# Reshaping an antibody interface with YML108W

A tyrosine flanked by a lysine and a glutamate marked the site on YML108W, an uncharacterized protein from Saccharomyces cerevisiae. It lay in a strand whose backbone was open to pairing, near a helix rich in aspartates.

Target sequence: SKSNTYRMLVLLEDDTKINKEDEKFLKGKPGKMHEFVDELILPFNVDELDELNTWFDKFDAEICIPNEGHIKYEISSDGLIVLMLDKEIEEVVEKVKKFVEENN

Starting antibody Fv: VH: EVQLVESGAEVKKPGSSVKVSCKASGDSSNIGLVSWVRQAPGQGLEWMGGILALFRTTNYAQKFQGRVTITADESTSTAYMELSSLRSEDTAVYYCAREILYFENRRDYQIYLDVWGQGTTVTVSS VL: QSALTQPASVSGSLGQSVTISCTGSSSDIRRGFYVSWYQQHPGKAPNLMIYDTNRASGVSNRFSGSKSGNTASLTISGLQAEDEADYYCSSTLKDNRLVFGGGTKLTVL

Co-folded model of the target and the binder:
């Protein structure tokens, strides 16, 4: 439960939400609404950059490339990865969770 | 919350070098994604380069290639920018800024700069 | 010379709307033309306002970003005195280098 561990926030596009009055709670997310789906704890700390690079190469090959055009993500040095899935690949959420579990 | 604190103002002679530091504070000790941007008096913002230590890559603007070196010391959460062979036109405020990398695919990323240091004034006078 | 072109200045009256444009050279910019916008008051560090078409954390909904083709636009509605500042667009080019536009000085009349 150490706060310095990398975390991945999984967000799913939700076209059905149009309420702009919650902007202060969404903190600058894209104009399309995204639903928070899960937070996944990754098996390395913020200072384990070699582990991050190796893990991410595999993640890219197994998840991102097969779904090119439907996945976007942001990486920050404070240990946060924000993974944004469009609505066409909702089933990939479970693949992401399984990938993190199997590569833990 | 992340803050970037830069080293103090510098006065330098032409031909010398300057090394500006940028220390990250907050819950994270990682300083692996930082850009350096300068602004000469009365002028616009000019990107000098950035370090993507998470991907073992350092990119420099072509104008500064060969004169600038950007490094990071993860043990102290500090990034550095060293500019050599200083000229009077290098007089500027030098900012560090945290990069957020946005990817639509592995090859193509966009950089935006969400947290900025307070700026370091470097004056080069002859 | 610059890969990103902005007008040198724009002006508007209190309560009105203004739009600042940022046009990218097709030879330098990536498909999709992702642009970020920064506000800078005199003597201060820049602040991120918009990334692509999204507002950064804490930014008023009076600020919005849009794009069409090789042109991105920052629109500021309901102009207030504190909006008077310099505004810069930026983008990561095909060669993975970040560039800024020349900046636009907004004057509130």
């Amino acid at each position: 439960s150490k706060s310095n561990t990398y975390r991945m926030l999984v967000l799913l596009e939700d076209d059905t939400k149009i309420n702009k009055e919650d902007e202060k709670f969404l903190k600058g997310k894209p104009g399309k609404m995204h639903e928070f789906v899960d937070e996944l704890i990754l098996p390395f700390n913020v200072d384990e950059l070699d582990e991050l690079n190796t893990w991410f190469d595999k993640f890219d090959a197994e998840i991102c490339i097969p779904n090119e055009g439907h996945i976007k993500y942001e990486i920050s040095s404070d240990g946060l990865i924000v993974l944004m899935l469009d609505k066409e690949i909702e089933e990939v959420v479970e693949k992401v969770k399984k990938f993190v579990e199997e590569n833990n | 919350e992340v803050q970037l604190v830069e080293s103090g103002a510098e006065v330098k002679k032409p031909g010398s070098s300057v090394k500006v530091s940028c220390k990250a504070s907050g819950d994270s000790s990682n300083i692996g994604l930082v850009s350096w941007v300068r602004q000469a008096p009365g002028q616009g913002l000019e990107w000098m380069g950035g370090i993507l230590a998470l991907f073992r890559t350092t990119n420099y603007a072509q104008k500064f290639q060969g004169r600038v070196t950007i490094t990071a010391d993860e043990s102290t959460s500090t990034a550095y920018m060293e500019l050599s062979s200083l000229r009077s036109e290098d007089t500027a405020v030098y900012y560090c800024a945290r990069e957020i990398l946005y990817f639509e695919n592995r090859r193509d990323y966009q950089i935006y700069l969400d947290v900025w240091g307070q700026g370091t004034t470097v004056t080069v006078s002859s | 010379q610059s890969a990103l072109t902005q007008p040198a200045s724009v002006s508007g009256s209190l309560g009105q709307s203004v739009t600042i444009s940022c046009t990218g050279s097709s030879s330098d910019i990536r498909r999709g033309f992702y642009v970020s916008w920064y506000q800078q008051h005199p003597g201060k560090a820049p602040n991120l306002m918009i990334y692509d078409t999204n507002r950064a954390s804490g930014v008023s909904n009076r600020f919005s970003g849009s794009k069409s083709g090789n042109t991105a636009s920052l629109t500021i509605s309901g102009l207030q005195a504190e909006d008077e500042a310099d505004y810069y667009c930026s983008s990561t080019l095909k060669d993975n280098r970040l560039v800024f536009g020349g900046g636009t000085k907004l004057t509130v009349l």

None of these antibodies was made or assayed, and every structure and outcome was computed. Binder residues carry VH or VL, and unprefixed residues belong to the target. Numbering is sequential along each chain and follows no antibody scheme. Each mutant was built from the best design so far, the incumbent, and compared with it.

## VH Y102→T and VH R106→L

Both changes fell in CDR-H3. VH Y102 had rested against K72, E74 and M84, while VH R106 had formed salt bridges with D57 and D60. The predicted consequence was weaker binding, and the starting design stayed. No reliable pose emerged. Leucine cannot form salt bridges and threonine covers less surface than tyrosine, so either loss may have mattered.

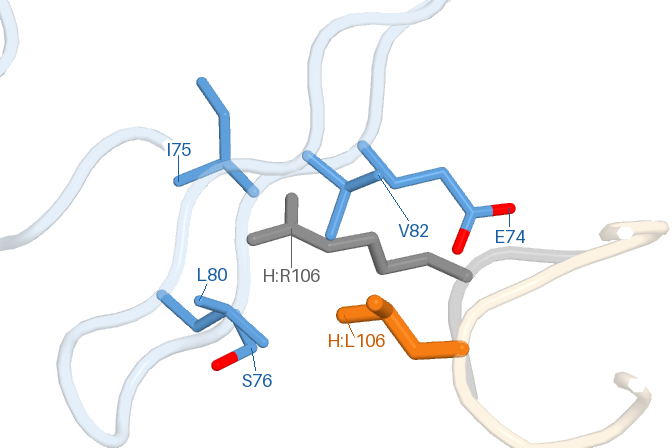
VH R106→L, with the old binder laid onto the new pose, shows the old side chain in gray, the new in orange, and target E74, I75 and S76 in blue. Only one of the repeated predictions is pictured each time, with dashes for its possible hydrogen bonds; the text counts only contacts that most of the models share.

## VH F55→L and VH E99→W

VH F55 in CDR-H2 had only grazed N53, as VH E99 in CDR-H3 had grazed I75. Modelled engagement was reduced relative to the incumbent. The mutant could not be placed with confidence, and such faint original contacts did not explain the decline.

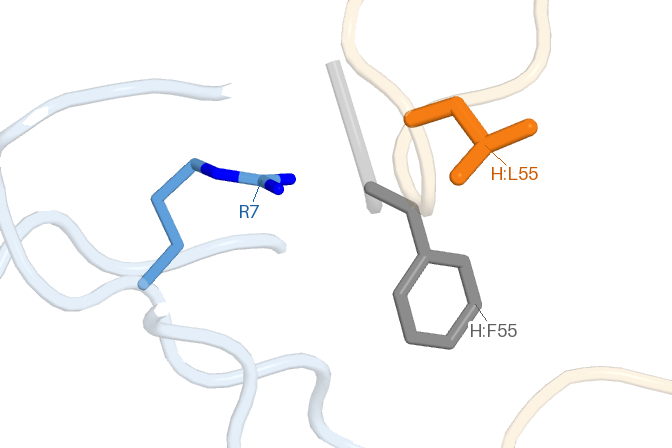
VH F55→L is overlaid near target R7.

## VH L54→H, VH F55→N and VL N54→Q

In CDR-H2, VH L54 had packed against L52 and hydrogen-bonded through its backbone to N53, which VH F55 brushed. VL N54 in CDR-L2 had touched K29. When the three changes were introduced, predicted binding declined. The pose was uncertain, but making two neighboring hydrophobic residues polar may have left CDR-H2 less suited to the surface around L52.

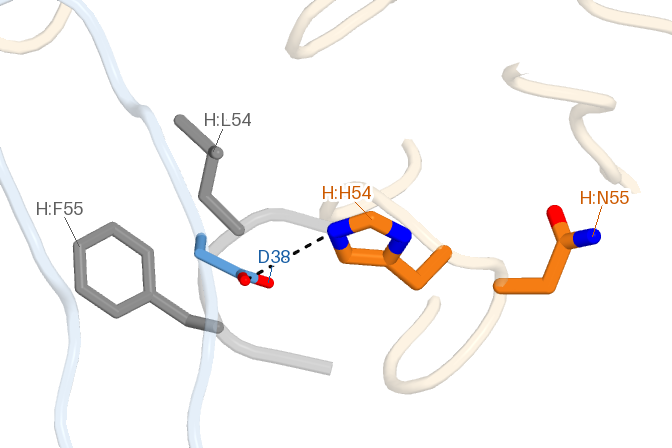
VH L54→H and VH F55→N are overlaid near target D38.

## VH N105→H and VH R106→N

VH N105 had leaned on E68, and VH R106 had paired with D57 and D60. With these CDR-H3 changes, engagement was expected to be impaired. No dependable pose was found. Asparagine is short and neutral, so it plausibly replaced neither the reach nor the charge of arginine, though the histidine may also have contributed.

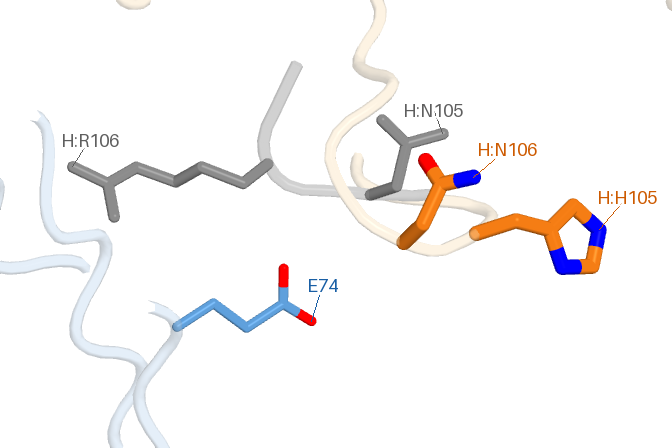
VH N105→H and VH R106→N are overlaid near target E74.

## VH N30→Y and VH R106→Y

VH N30 in CDR-H1 had hydrogen-bonded to the backbone of V46 and to S77, while VH R106 had bridged to the two aspartates. The computed result was that binding held, and the incumbent stayed.

VH Y30 packed against V46, L49 and S77, and VH Y106 against D60 and I65. Elsewhere, VH E104 gained a salt bridge with K72. Aromatic packing and new polar contacts may have offset the missing arginine.

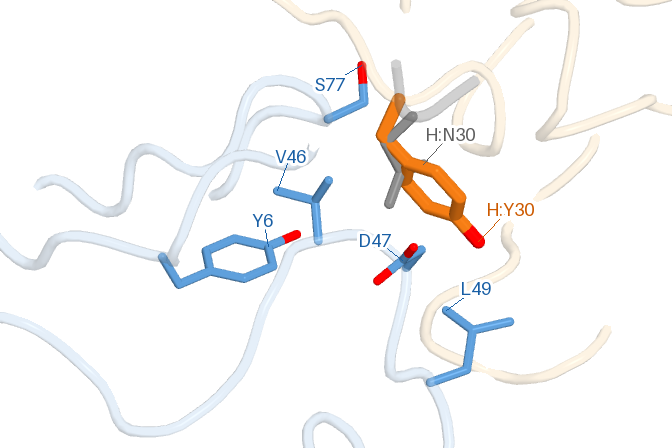
VH N30→Y is shown with target V46, L49 and S77.

## VH S28→T and VH L54→N

VH S28 in CDR-H1 had bonded to the backbone of S77 and touched D78, and VH L54 had contacted L52 and N53. Predicted engagement was comparable to that of the incumbent, which was retained. VH T28 kept only the D78 contact, and VH N54 merely skimmed N53. The pose shifted, and new CDR-H1 contacts with S1 and K2 may have compensated.

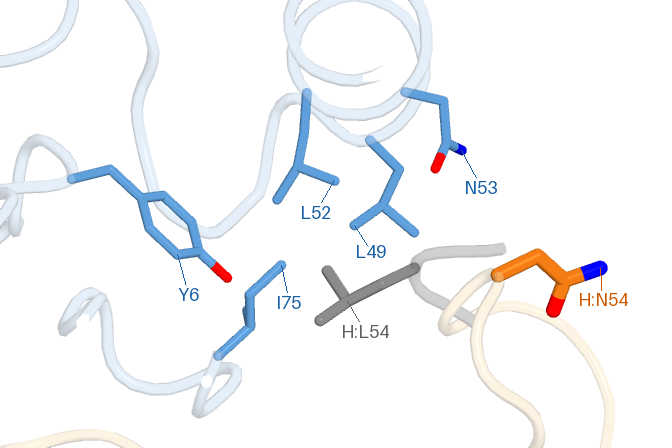
VH L54→N is shown with target L52, N53 and I75.

## VH N30→S, VH Y102→V and VL A56→Q

VH N30 had held V46 and S77, and VH Y102 had covered K72, E74 and M84. VL A56 in CDR-L2 had made no lasting contact. Once these changes were introduced, predicted binding improved, and all three were carried forward.

In a shifted pose, VH S30 kept S77, VH V102 kept K72 and E74, and VL Q56 remained uninvolved. VH R106 gained a backbone hydrogen bond to D60, although VH R98 lost its salt bridge with D78. Valine favors an extended backbone and may have suited the pairing of CDR-H3 with the target strand, but no change was isolated.

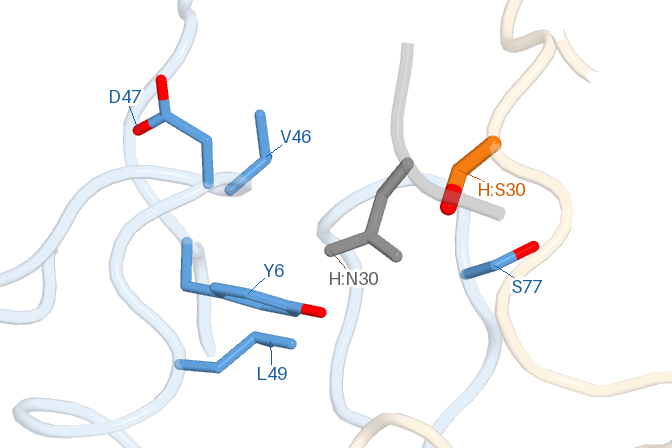
VH N30→S is shown with target V46, L49 and S77.

## VH L101→R and VH E104→Y

In CDR-H3, VH L101 had paired backbone to backbone with I75, while VH E104 had scarcely reached C64, I71 and K72. With both changes, engagement was expected to be enhanced, and this mutant became the incumbent.

VH R101 preserved the backbone bond, and VH Y104 settled against K72, whose long aliphatic stem suits an aromatic ring. The pose also moved, bringing VH F55 onto F56 and I75, and VH L54 onto Y6. The gain may have come from this broader packing.

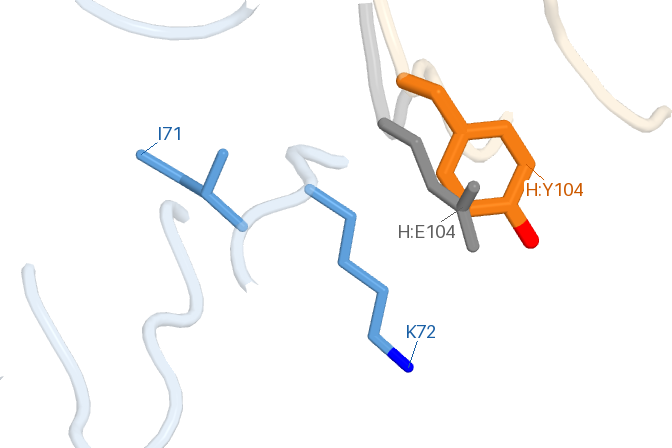
VH E104→Y is shown with target I71 and K72.

## VH S28→T, VH R101→F and VH R106→L

VH S28 had grazed D78, and VH R101 had paired with I75. By now VH R106 had a whole network: hydrogen bonds to N53 and D60, packing against F56, and a salt bridge with D57. The predicted consequence was far weaker binding. No trustworthy pose remained. Leucine lacks arginine's charged, hydrogen-bonding tip, making that change a likely contributor.

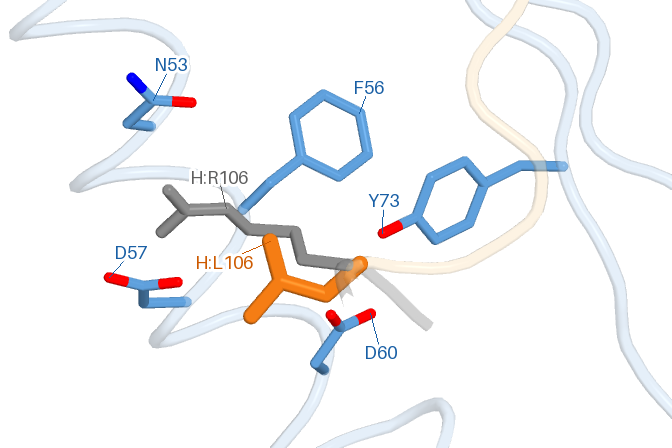
VH R106→L is shown with target N53, F56, D57 and D60.

## VH V102→T and VH R106→L

VH V102 had lain against K72 and E74, and VH R106 along the helix from N53 to D60. Modelled engagement was greatly reduced relative to the incumbent. The binder found no convincing placement. Threonine nearly matches valine in shape, which pointed toward the lost arginine, although its added hydroxyl could also have carried a cost.

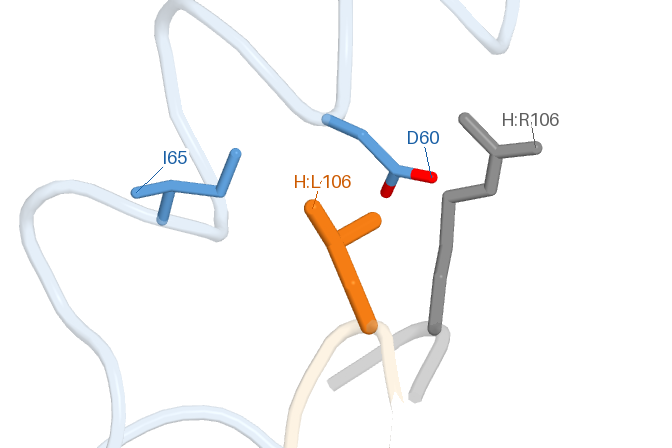
VH R106→L is overlaid near target D60 and I65.

## VH L54→I and VH R56→G

In CDR-H2, VH L54 had nestled among Y6, L52 and I75, while VH R56 had touched L49 and formed a salt bridge with D50. When both were changed, predicted binding held steady, and the incumbent stayed.

VH I54 kept the same partners, as suited a similar hydrophobic side chain. VH G56 gave up the salt bridge, which suggested that it was dispensable or was offset by new contacts, such as that of VH N105 with I65.

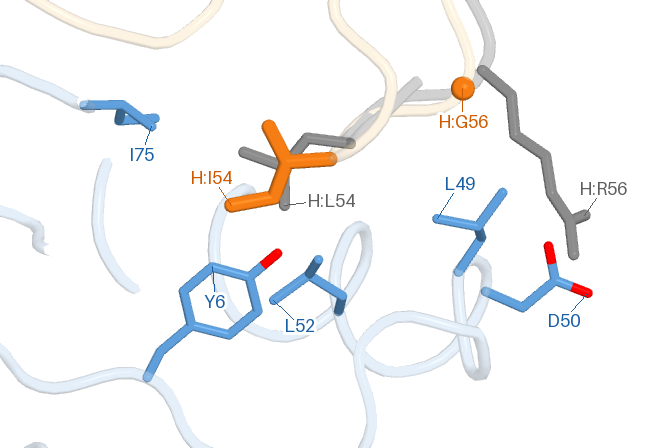
VH L54→I and VH R56→G are shown with target Y6, L49, D50, L52 and I75.

## VH S28→K and VH R106→I

VH S28 had only brushed D78, whereas VH R106 had engaged N53, F56, D57 and D60. With this pair of changes, engagement was expected to be severely impaired. The pose was unresolved. Isoleucine probably supplied neither arginine's polar bonds nor the broad face of a tyrosine, though the lysine's effect could not be separated.

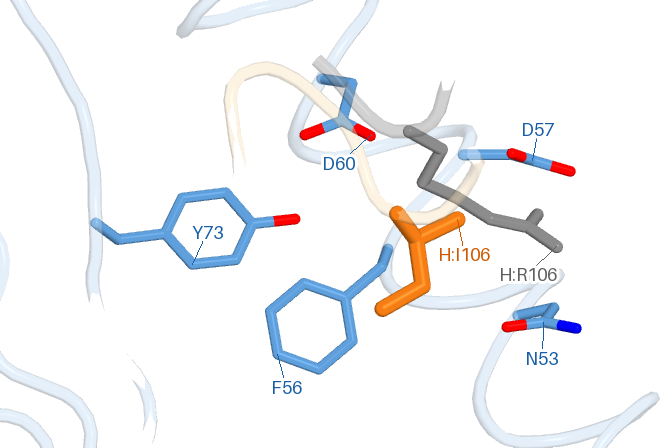
VH R106→I is shown with target N53, F56, D57 and D60.

## VH S28→R and VH R56→E

VH S28 had sat at the edge of D78, and VH R56 had contacted L49 and D50. Computed binding came out about the same, so neither change was kept.

VH R28 found no steady partner, and VH E56 still packed against L49. The pose shifted, and VH S29 picked up S77. That even charge reversal was tolerated suggested the D50 salt bridge contributed little, as is common for ion pairs exposed to water.

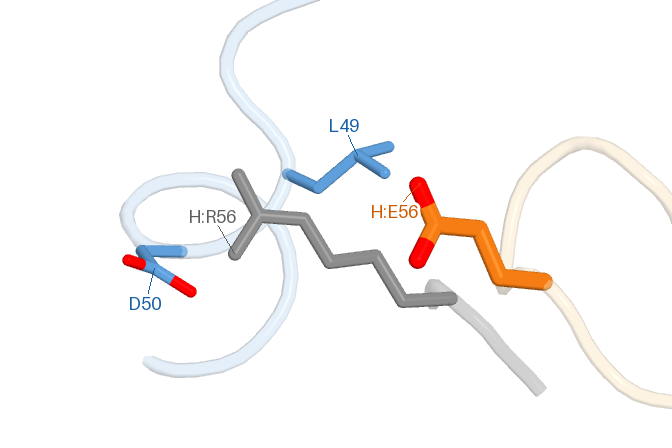
VH R56→E is shown with target L49 and D50.

## VH S28→H, VH N105→Y and VH Y112→H

VH N105 had packed against D60. VH S28 had lightly touched D78, as VH Y112 in CDR-H3 had touched E74. Predicted engagement fell far below the incumbent's. No reliable pose was available to explain it. A bulky ring next to VH R106 might have crowded the helix, but the two histidines could not be excluded.

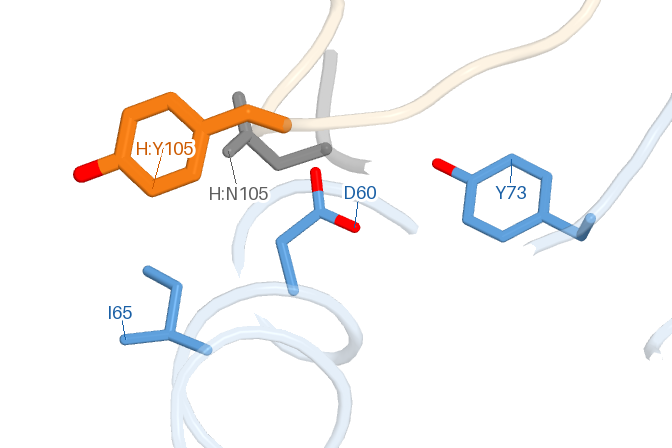
VH N105→Y is shown with target D60, I65 and Y73.

## VH L33→Q and VL R55→Y

VH L33 in CDR-H1 had rested on S77, and VL R55 in CDR-L2 had lacked a steady partner. When these changes were introduced, predicted binding improved greatly, and both were carried forward.

The new side chains did little directly: VH Q33 skimmed I75, S76 and S77, and VL Y55 brushed K29 and P30. The pose shifted, however. VH L54 left Y6, met S77 and regained its backbone bond to N53, while VH N105 reached I65. The benefit may have lain in this reseating, although the contacts did not explain its size.

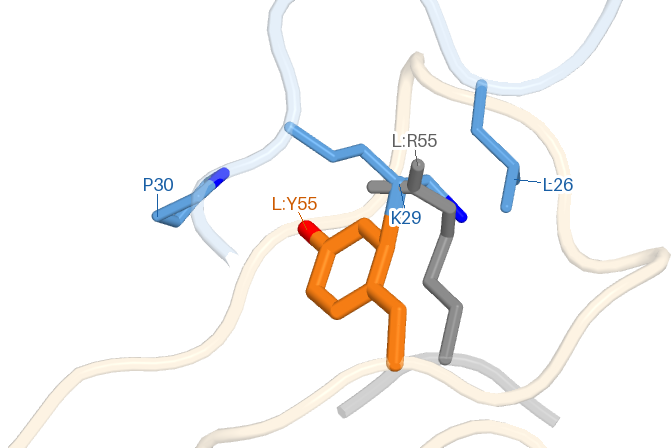
VL R55→Y is overlaid near target L26, K29 and P30.

## VH R56→K and VH F103→W

VH R56 had contacted L49 and D50. VH F103 in CDR-H3 had paired with the backbone of Y73 and packed against Y73 and I75. With these substitutions, engagement was expected to be impaired, and both were dropped.

VH K56 hardly reached its partners. VH W103 kept the old contacts, but the pose moved and VH F55 lost F56. Since glycine and glutamate had been tolerated at VH 56, the larger ring seemed the likelier cause, perhaps by displacing CDR-H2.

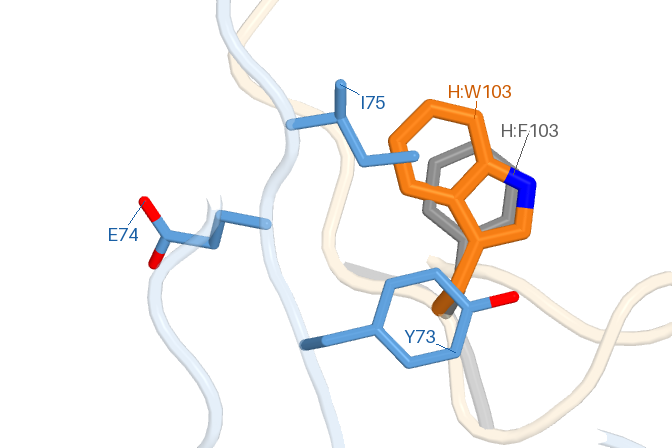
VH F103→W is shown with target Y73, E74 and I75.

## VL N54→Y and VL Y55→D

VL N54 had made glancing contact with K32, and VL Y55 with K29 and P30. The prediction was that binding held, leaving the incumbent in place. VL Y54 hydrogen-bonded to E13 and H34, and VL D55 grazed F25. Meanwhile VH N105 lost I65 and VH R106 lost its bond to the N53 backbone, so gains and losses may have cancelled.

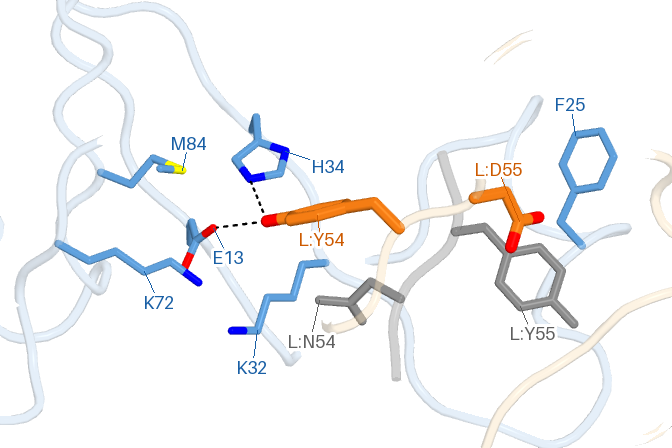
VL N54→Y and VL Y55→D are overlaid near target E13, F25, K32 and H34.

## VL G32→S and VL Y55→R

VL G32 in CDR-L1 had made no persistent contact, and VL Y55 had brushed K29 and P30. Modelled engagement was comparable, and the incumbent was retained. VL S32 stayed uninvolved, and VL R55 just reached P30. Restoring this arginine at no evident cost suggested that VH L33→Q had driven the earlier gain, although the accompanying serine left some doubt.

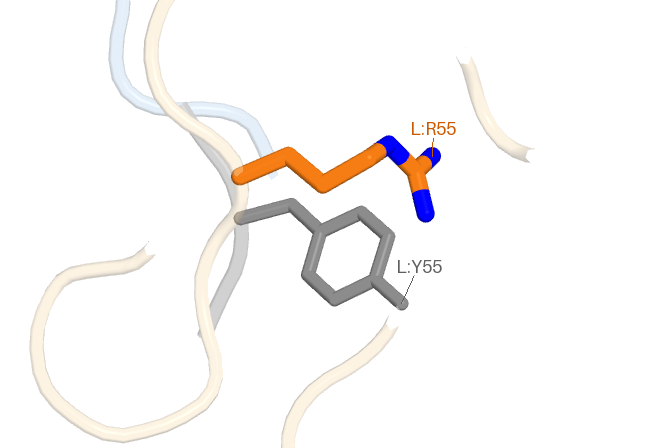
VL Y55→R is overlaid with no target residue close enough to draw.

## The best design and what the predictions favored

The best design was the mutant that introduced VH L33→Q and VL R55→Y, and it was predicted to bind far better than the start. It also carried VH N30→S, VH L101→R, VH Y102→V, VH E104→Y and VL A56→Q.

Final sequence: VH: EVQLVESGAEVKKPGSSVKVSCKASGDSSSIGQVSWVRQAPGQGLEWMGGILALFRTTNYAQKFQGRVTITADESTSTAYMELSSLRSEDTAVYYCAREIRVFYNRRDYQIYLDVWGQGTTVTVSS VL: QSALTQPASVSGSLGQSVTISCTGSSSDIRRGFYVSWYQQHPGKAPNLMIYDTNYQSGVSNRFSGSKSGNTASLTISGLQAEDEADYYCSSTLKDNRLVFGGGTKLTVL

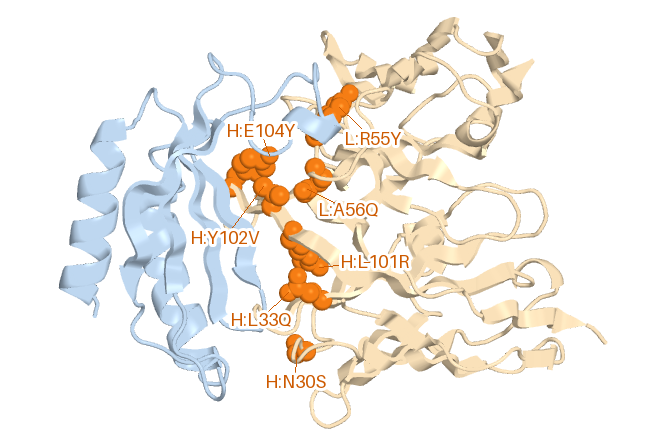
The whole complex is shown with the target in pale blue, the binder in pale orange, and side chains that differ from the start as orange spheres.

In this confidently modelled interface, CDR-H3 gripped both strand and helix. Along the strand, the predictions favored phenylalanine at VH 103 against Y73 and I75, with its backbone paired to Y73. A compact valine at VH 102 and a tyrosine at VH 104 flanked it, both meeting K72. At the helix they favored a modest side chain at VH 105 and arginine at VH 106, reaching N53, F56, D57 and D60. CDR-H2 added hydrophobic packing, with an aliphatic residue at VH 54 and phenylalanine at VH 55 around L52, F56 and I75. Glutamine at VH 33 appeared to help indirectly.

The predictions argued against leucine, isoleucine or asparagine at VH 106, extra bulk at VH 103 or VH 105, and giving up the ring at VH 55, though each was tried only alongside other changes. VH 56 and CDR-L2 were more forgiving. Overall, they favored preserving the strand pairing and the arginine's network while adjusting the residues that seated them.